A protein surface crowded with charged side chains is hard to bind: each charge is comfortable in water, and a binder that covers it must offer a suitable partner while also fitting the nonpolar patches nearby. Ribonuclease 3 (rnc) from Chlorobium luteolum poses this problem at a largely helical site rich in glutamate, aspartate and arginine. The binder is a nanobody, with three variable loops (CDR1 to CDR3) on a supporting framework.

Target sequence: MEPLWHKLSALPFFSSRPEKWEGSGAPPSLTAFIRSLFKGKALSLELYATALTHRSMVHDTTAPEITRSNQRLEFLGDSVLGLIISEYLYRRFPEGTEGELSSYRAKIVNGKSLAGFARNLDLGIHLIIGESADQQRIRTSTSTLADAFEALTGAIYLDRGLDAVREFIEEQIIDSPAFEAMVSTENNHKSRLIEHTQSHQLPPPVYTVLSEEGAEHEKTFTIEVSCNGRRLGRGTALRKKDAEQLAAEEAMGALERALTGDVAEDTPAPEETGRG

Starting nanobody: EVQLVESGGGLVQAGGSLRLSCAASGFTFSEIAVGWYRQAPGKQRVVVASIYSGGNTKYPDSVKGRFTISRDNAKNTVYLQMNSLKPEDTAVYYCAKEFWSGRFYDHWGQGTQVTVSS

Co-folded model of the target and the binder:
């Protein structure tokens, strides 16, 4: 079976002539990009080319020998990424509950976050996309970028093993400026409220949309949270999830005041305990 | 059983050099991050060098430019070259099998003493 790299070398991105780009010149070659990830050398360039191959290439009549896209690598990479992030969170937060760890993992490995990490790598310009497909839309698509990030993780695992995945994830996710915000316990009041109700053997919190106001792209949501039939908090935001967090934050404050009774003096929240 | 055996410590004058070695067994060495840690009397054990399985290295500022970690996967051995040694480098040096390079480890050796005289 002929290696995928040889088949891809006949395509515009792998030929001696890079495609023109508006305003900035030609993108780096795929080989140079892959080598930059591993400080010199990748042993299996075919895996990385496959990881960057969008499904539109499978139906491209100009390259009939390309029979696989990055979808199988994405499947593997989703599991590998989940394992590596779970391992980090388990060791990083030894006092964290399963619910807290699951909440952090969901924030880190969701499509929106993964697309953001892919954009930090400029992964979109390295995608191999079918000639007749909408290049700009696909290269900037959240789902396409997230899938490519996972596929790249799967390729690293197959090529170099788990330690190389840890190195890659450390550089791209753990050391990123946004990471601590993703794992702060003070920023996930919905999870704290769920844990409170579970620990007191109460029904789970119920969130109700009270109003939706404004134009479609400027709509605001007001959401109220109830626990055991009692209204405990309300939040207003441009996204339902954000309004739910604000409602949960107010509810947690109300529950803490009720548990501690009438607190006559300001007692600042311990900010240091919210970062791990 | 995981084993890590350090050697090469000793007494050296300030400004001098030492090369530490760590022989590793009981795990797939070529796939695992390894590191050097030190513990001065009355202080916590701290990382001084880490190396990923692929060869990328990390150092704290206190030793950067003076210490070099390297690995020989064929010999299952990790090295620490220490140059321009200072009395503050006096400690027991440990080799460790790491999970996240420089962040977490789960096995370490018995240690080797390095003493830097002024």
């Amino acid at each position: 079976m002929e290696p995928l790299w040889h088949k891809l070398s006949a395509l515009p991105f792998f030929s001696s002539r890079p495609e023109k780009w508006e305003g900035s010149g030609a993108p780096p070659s795929l080989t140079a990009f892959i080598r930059s990830l591993f400080k010199g050398k990748a042993l299996s360039l075919e895996l990385y080319a496959t990881a960057l191959t969008h499904r539109s290439m499978v139906h491209d009549t100009t390259a009939p020998e390309i029979t696989r896209s990055n979808q199988r690598l994405e499947f593997l990479g989703d599991s590998v990424l989940g394992l590596i992030i779970s391992e980090y969170l388990y060791r990083r937060f030894p006092e964290g509950t399963e619910g807290e760890l699951s909440s952090y993992r969901a924030k880190i490995v969701n499509g929106k976050s993964l697309a953001g990490f892919a954009r930090n790598l400029d992964l979109g310009i390295h995608l191999i996309i079918g000639e007749s497909a909408d290049q700009q839309r696909i290269r900037t698509s959240t789902s396409t970028l997230a899938d490519a990030f996972e596929a790249l993780t799967g390729a690293i695992y197959l090529d170099r093993g788990l330690d190389a995945v840890r190195e890659f994830i450390e550089e791209q996710i753990i050391d990123s400026p946004a990471f601590e915000a993703m794992v702060s316990t003070e920023n996930n009041h919905k999870s704290r409220l769920i844990e409170h109700t579970q620990s007191h053997q109460l029904p789970p919190p119920v969130y109700t949309v009270l109003s939706e106001e404004g134009a479609e792209h400027e709509k605001t949501f007001t959401i109220e949270v109830s626990c055991n039939g009692r209204r405990l908090g309300r939040g207003t935001a441009l996204r339902k999830k954000d309004a739910e967090q604000l409602a949960a934050e107010e509810a947690m404050g109300a529950l803490e005041r009720a548990l501690t009774g009438d607190v006559a003096e300001d007692t600042p929240a311990p900010e240091e305990t919210g970062r791990g | 059983e995981v084993q890590l055996v350090e050697s090469g410590g000793g007494l050296v004058q300030a400004g001098g050099s030492l090369r530490l070695s760590c022989a590793a067994s009981g795990f797939t060495f070529s796939e695992i991050a390894v590191g050097w840690y030190r513990q001065a009397p009355g202080k916590q054990r701290v990382v001084v060098a880490s190396i990923y399985s692929g060869g990328n290295t990390k150092y704290p500022d206190s030793v950067k430019g003076r210490f070099t970690i390297s690995r020989d996967n064929a010999k299952n051995t990790v090295y620490l070259q220490m140059n321009s040694l200072k009395p503050e480098d006096t400690a027991v040096y440990y080799c460790a099998k790491e999970f996240w390079s420089g962040r977490f480890y789960d096995h370490w050796g018995q240690g080797t003493q390095v003493t830097v005289s002024s």

Residues are numbered sequentially along each chain, not by an antibody scheme. Each variant is compared with the parent sequence, meaning the best design so far. All structures and outcomes here are computed predictions, untested by experiment.

## Variant 1: K58H

What happens when histidine replaces lysine at position 58 in CDR2?

Result: K58H is predicted to bind worse, so K58 stays. Histidine is shorter and mostly uncharged, but neither design can be placed reliably on the target, leaving no contacts to explain the difference.

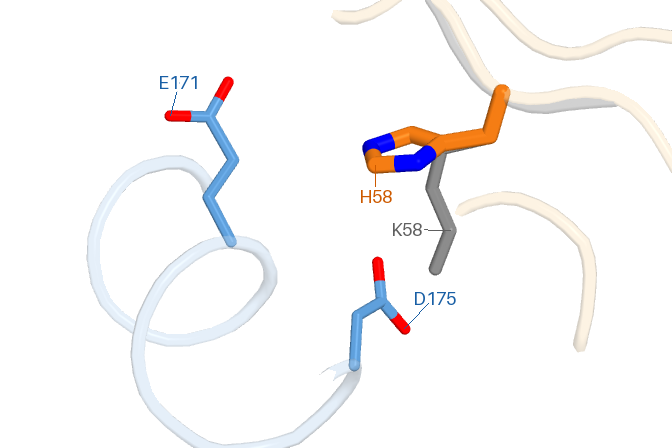
K58H, with the old side chain in gray, the new one in orange and target residues E171 and D175 in blue. Throughout, dashed lines are the polar contacts of just the one model drawn; some don't hold up in repeat predictions, and the text doesn't count them.

## Variant 2: N56K

How does the nanobody fare with lysine instead of asparagine at CDR2 position 56?

Result: N56K is predicted to bind better and becomes the parent sequence. Where the start has no dependable placement, K56 now rests against the target's E167 and forms a salt bridge with its E170. A long, positive side chain plausibly suits this acidic patch.

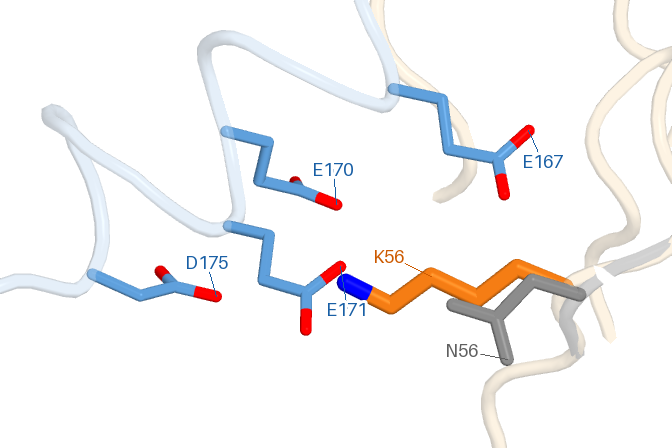
N56K beside target residues E167, E170, E171 and D175.

## Variant 3: K58D

What does reversing the charge at binder position 58 do?

Result: Predicted binding is far worse with K58D. The parent's K58 makes a salt bridge with target E170, whereas the variant has no reliable placement. Aspartate removes that pairing and probably repels the glutamate.

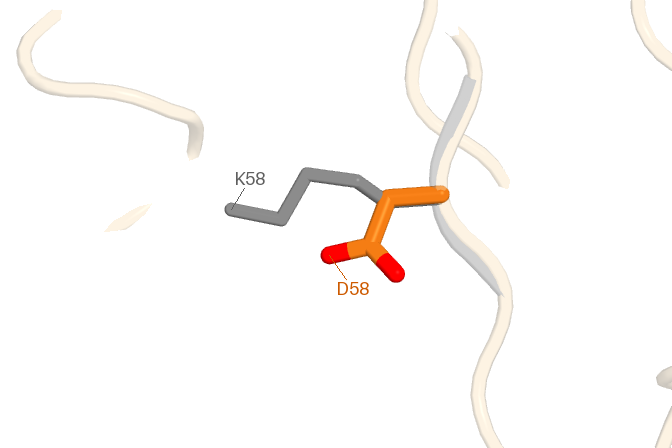
K58D, with no target residue near enough to be drawn.

## Variant 4: F99K

In CDR3, what follows from exchanging phenylalanine 99 for lysine?

Result: F99K is predicted to bind about as well as the parent and is not kept. Like F99, the lysine lies against target R91, but its charge is close to the positive charges of R91 and R166. The nanobody shifts: its S53 trades hydrogen bonds with target D163 for bonds with E167, its G54 backbone also bonds to E167, and its Y52 leaves target R166. Lysine's hydrocarbon stem may stand in for the ring, with the new bonds perhaps offsetting the losses.

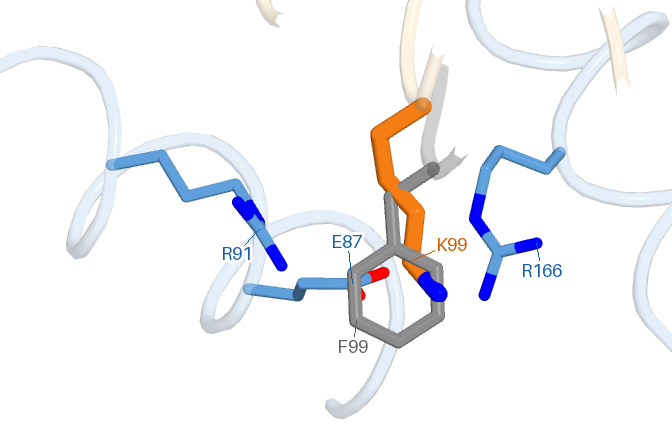
F99K with target residues E87, R91 and R166.

## Variant 5: F99N

How does asparagine compare with phenylalanine at the same position?

Result: F99N is predicted to bind far worse. The parent's ring leans on target R91, while the variant cannot be positioned with confidence. A short, polar amide probably offers too little nonpolar surface to arginine's stem.

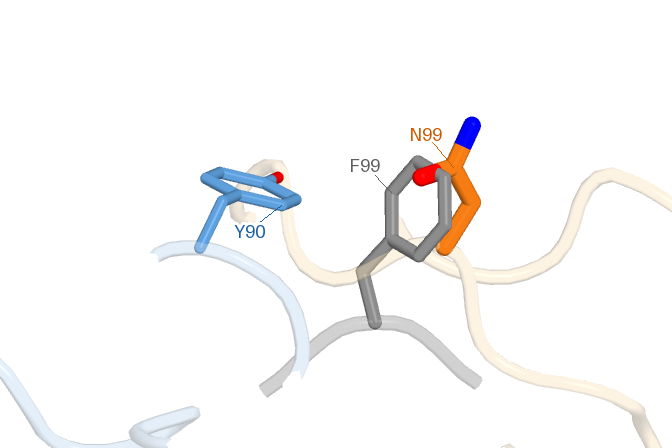
F99N with target residue Y90.

## Variant 6: I32K

What is the effect of lysine in place of isoleucine 32 in CDR1?

Result: I32K leaves predicted binding essentially unchanged, and the parent stays. Either side chain only grazes target D163. The nanobody moves, gaining a salt bridge from its K43 to target E271 and contacts from its V46 and V47 to target P203 and Q201. It loses the K56 bridge to target E170 and the F104 contact with target Y88, so gains and losses may cancel.

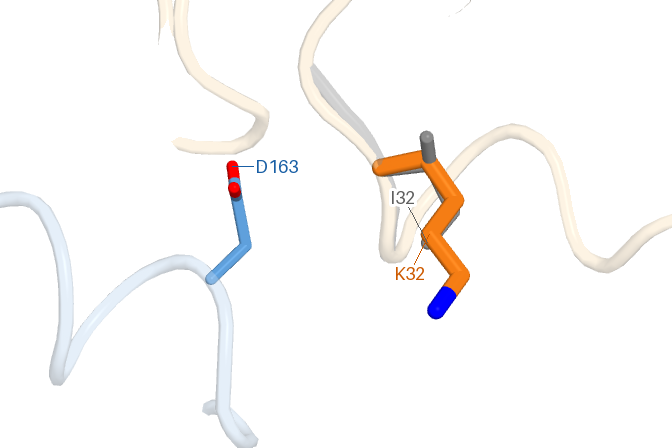
I32K near target residue D163.

## Variant 7: F99I

What if binder position 99 carries branched isoleucine instead of an aromatic ring?

Result: F99I is predicted to bind better and joins N56K in the parent sequence. I99 keeps the contact with target R91, adds one with E87 and makes a backbone hydrogen bond to R166. The nanobody shifts, bringing framework residues Q44, V46 and P60 against target P204, P203 and Q201, respectively. Target E170 loses its contact with binder Y52 and its bridge with K56, so that bridge appears dispensable. A compact nonpolar side chain may allow a better overall seating.

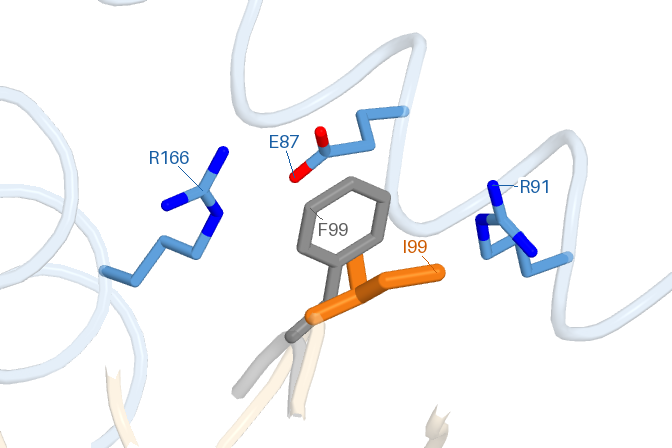
F99I among target residues E87, R91 and R166.

## Variant 8: G54I

How does CDR2 respond when glycine 54 becomes isoleucine?

Result: The G54I variant is predicted to bind far worse. G54 just brushes target K41 and R160, and with isoleucine no convincing arrangement emerges. The added bulk may not fit, or the loop may need a backbone shape that glycine adopts more easily.

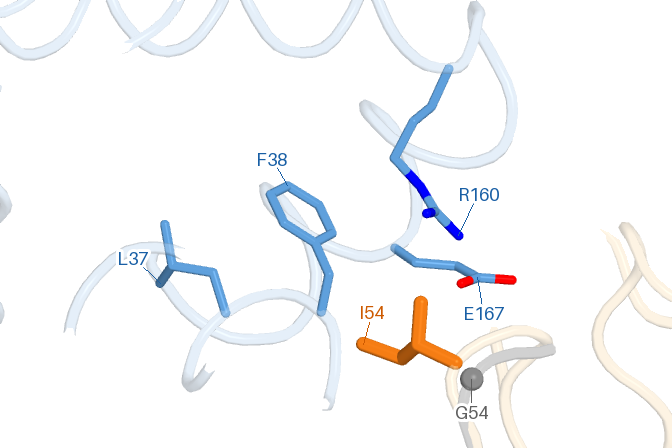
G54I with target residues L37, F38, R160 and E167.

## Variant 9: K58R

What comes of replacing the binder's K58 with arginine, another positive residue?

Result: K58R is predicted to bind far worse. Arginine keeps lysine's salt bridge with target E170 and adds one with D175. Binder Y52 regains contact with E170, and the S53 and G54 backbones gain hydrogen bonds to target K41 and E167. These contacts do not explain the decline, a reminder that more interactions need not mean a better design.

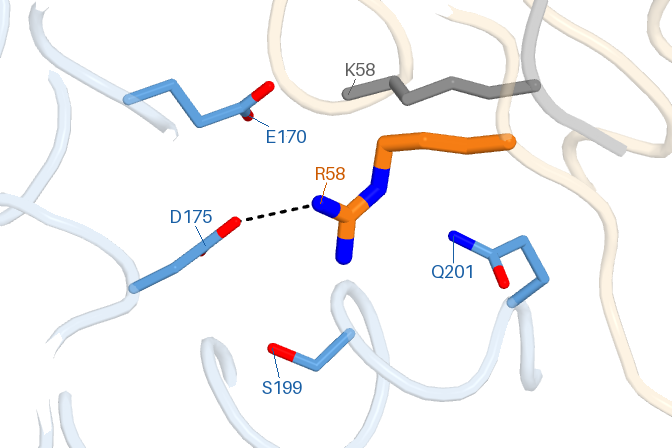
K58R with target residues E170, D175, S199 and Q201.

## Variant 10: I99Q

How does glutamine perform in place of the binder's I99?

Result: Binding is predicted to be far worse for I99Q. Isoleucine sits against target E87 and R91, but the glutamine variant has no trustworthy placement. Both amides tried here fare badly, suggesting that the position needs hydrocarbon surface, which isoleucine, phenylalanine and lysine's long stem supply.

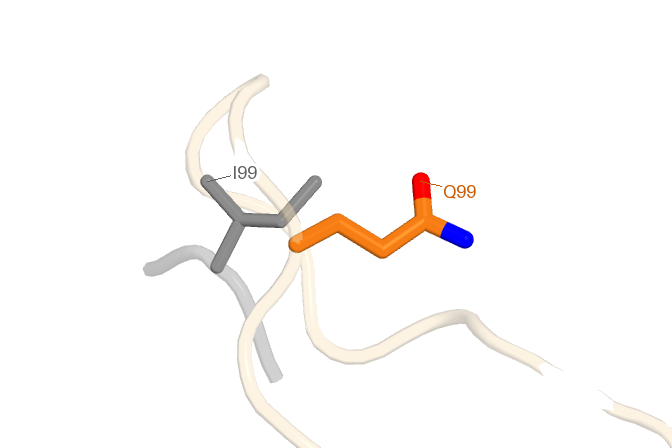
I99Q, with no target residue within drawing range.

## Variant 11: I32Y

What does tyrosine do in place of isoleucine at CDR1 position 32?

Result: I32Y is predicted to bind better and is carried forward with N56K and F99I. Like isoleucine, tyrosine only skims target D163, so its own contact does not account for the gain. Elsewhere, binder Y52 meets target E170, binder D106 forms a salt bridge with target R91, and binder I99 rests against target R166 instead of hydrogen bonding to it. The benefit may be indirect, through adjustments in neighboring loops.

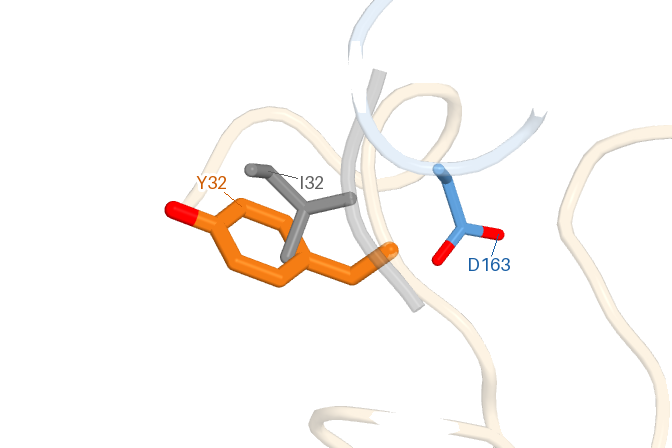
I32Y near target residue D163.

## Variant 12: S53V

What happens when valine takes the place of serine 53 in CDR2?

Result: S53V is predicted to bind far worse. S53 nestles against target D163, hydrogen bonding through both backbone and side chain, whereas the variant's placement is uncertain. Valine lacks the hydroxyl and probably crowds the aspartate with nonpolar bulk.

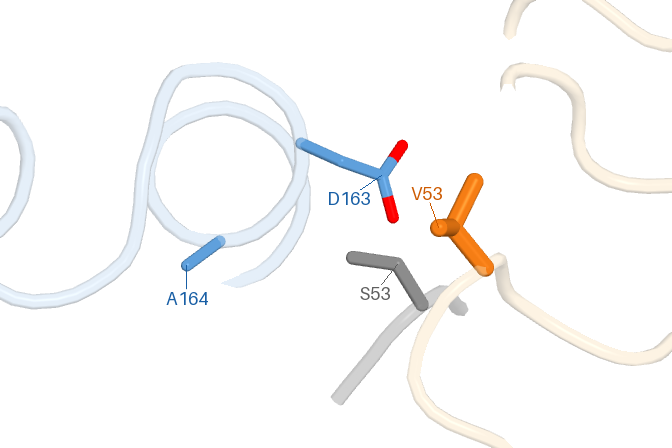
S53V with target residues D163 and A164.

## Variant 13: F104S

What follows when phenylalanine 104 in CDR3 becomes serine?

Result: With F104S, the nanobody is predicted to bind far worse. The ring lies against target Y88, R91 and R92, and without it no dependable complex is modelled. Serine is probably too small and polar to cover the tyrosine and the arginine stems.

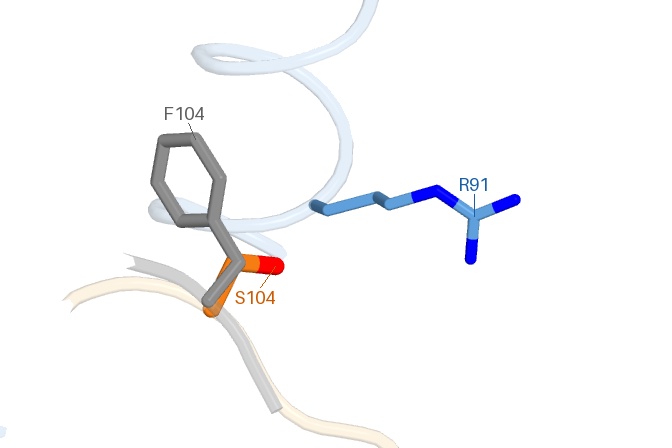
F104S with target residue R91.

## Variant 14: K56H

How does histidine compare with lysine at binder position 56?

Result: K56H is predicted to bind slightly worse, so K56 stays. Both residues touch target E167, but the nanobody shifts. Its A33 loses a backbone hydrogen bond to target D163, and its V46 and P60 leave target P203 and Q201, while its V47 gains contact with target H217. Histidine seems a partial substitute, perhaps lacking lysine's reach or steady charge.

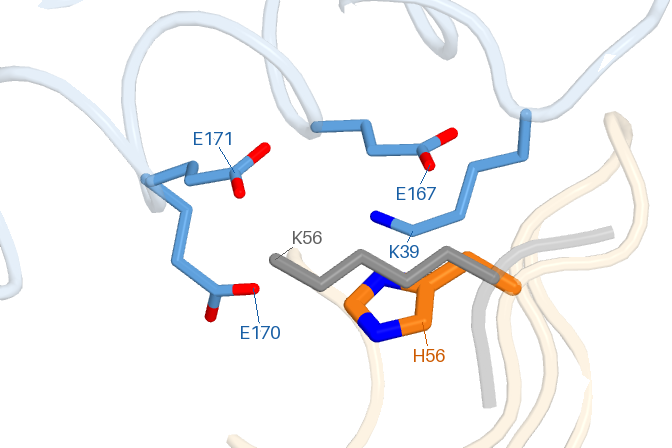
K56H with target residues K39, E167, E170 and E171.

## What this target wants

The best design is variant 11, which combines I32Y, N56K and F99I. It is predicted to bind far better than the start, with moderate confidence in the modelled interface.

Final nanobody: EVQLVESGGGLVQAGGSLRLSCAASGFTFSEYAVGWYRQAPGKQRVVVASIYSGGKTKYPDSVKGRFTISRDNAKNTVYLQMNSLKPEDTAVYYCAKEIWSGRFYDHWGQGTQVTVSS

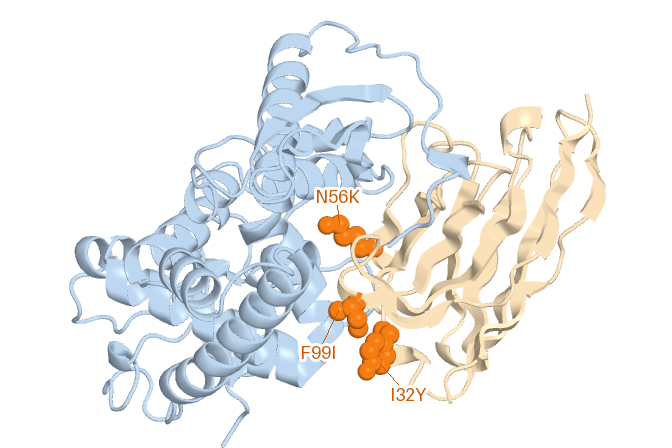
The whole complex, with the target in pale blue, the binder in pale orange and the side chains from I32Y, N56K and F99I as orange spheres.

In CDR3, the predictions favor nonpolar side chains: isoleucine at 99 against target E87, R91 and R166, and phenylalanine at 104 against target Y88, R91 and R92. Binder W100 covers a patch including target I84, Y88, I169 and I174, binder R103 pairs with target E170, D175 and E195, and binder D106 with target R91. The framework also meets target Q201, P203 and P204. No mutation tests the roles of W100, R103, D106 or the framework.

In CDR2, where Y52 lies along the target's helix from D163 to E170, the predictions favor a small hydrogen-bonding serine at 53, glycine at 54 and lysines at 56 and 58. In CDR1 they favor tyrosine at 32, for unclear reasons. They disfavor amides at 99, serine at 104, branched nonpolar residues at 53 or 54, and every replacement tried at 58, even arginine, which preserves the charge.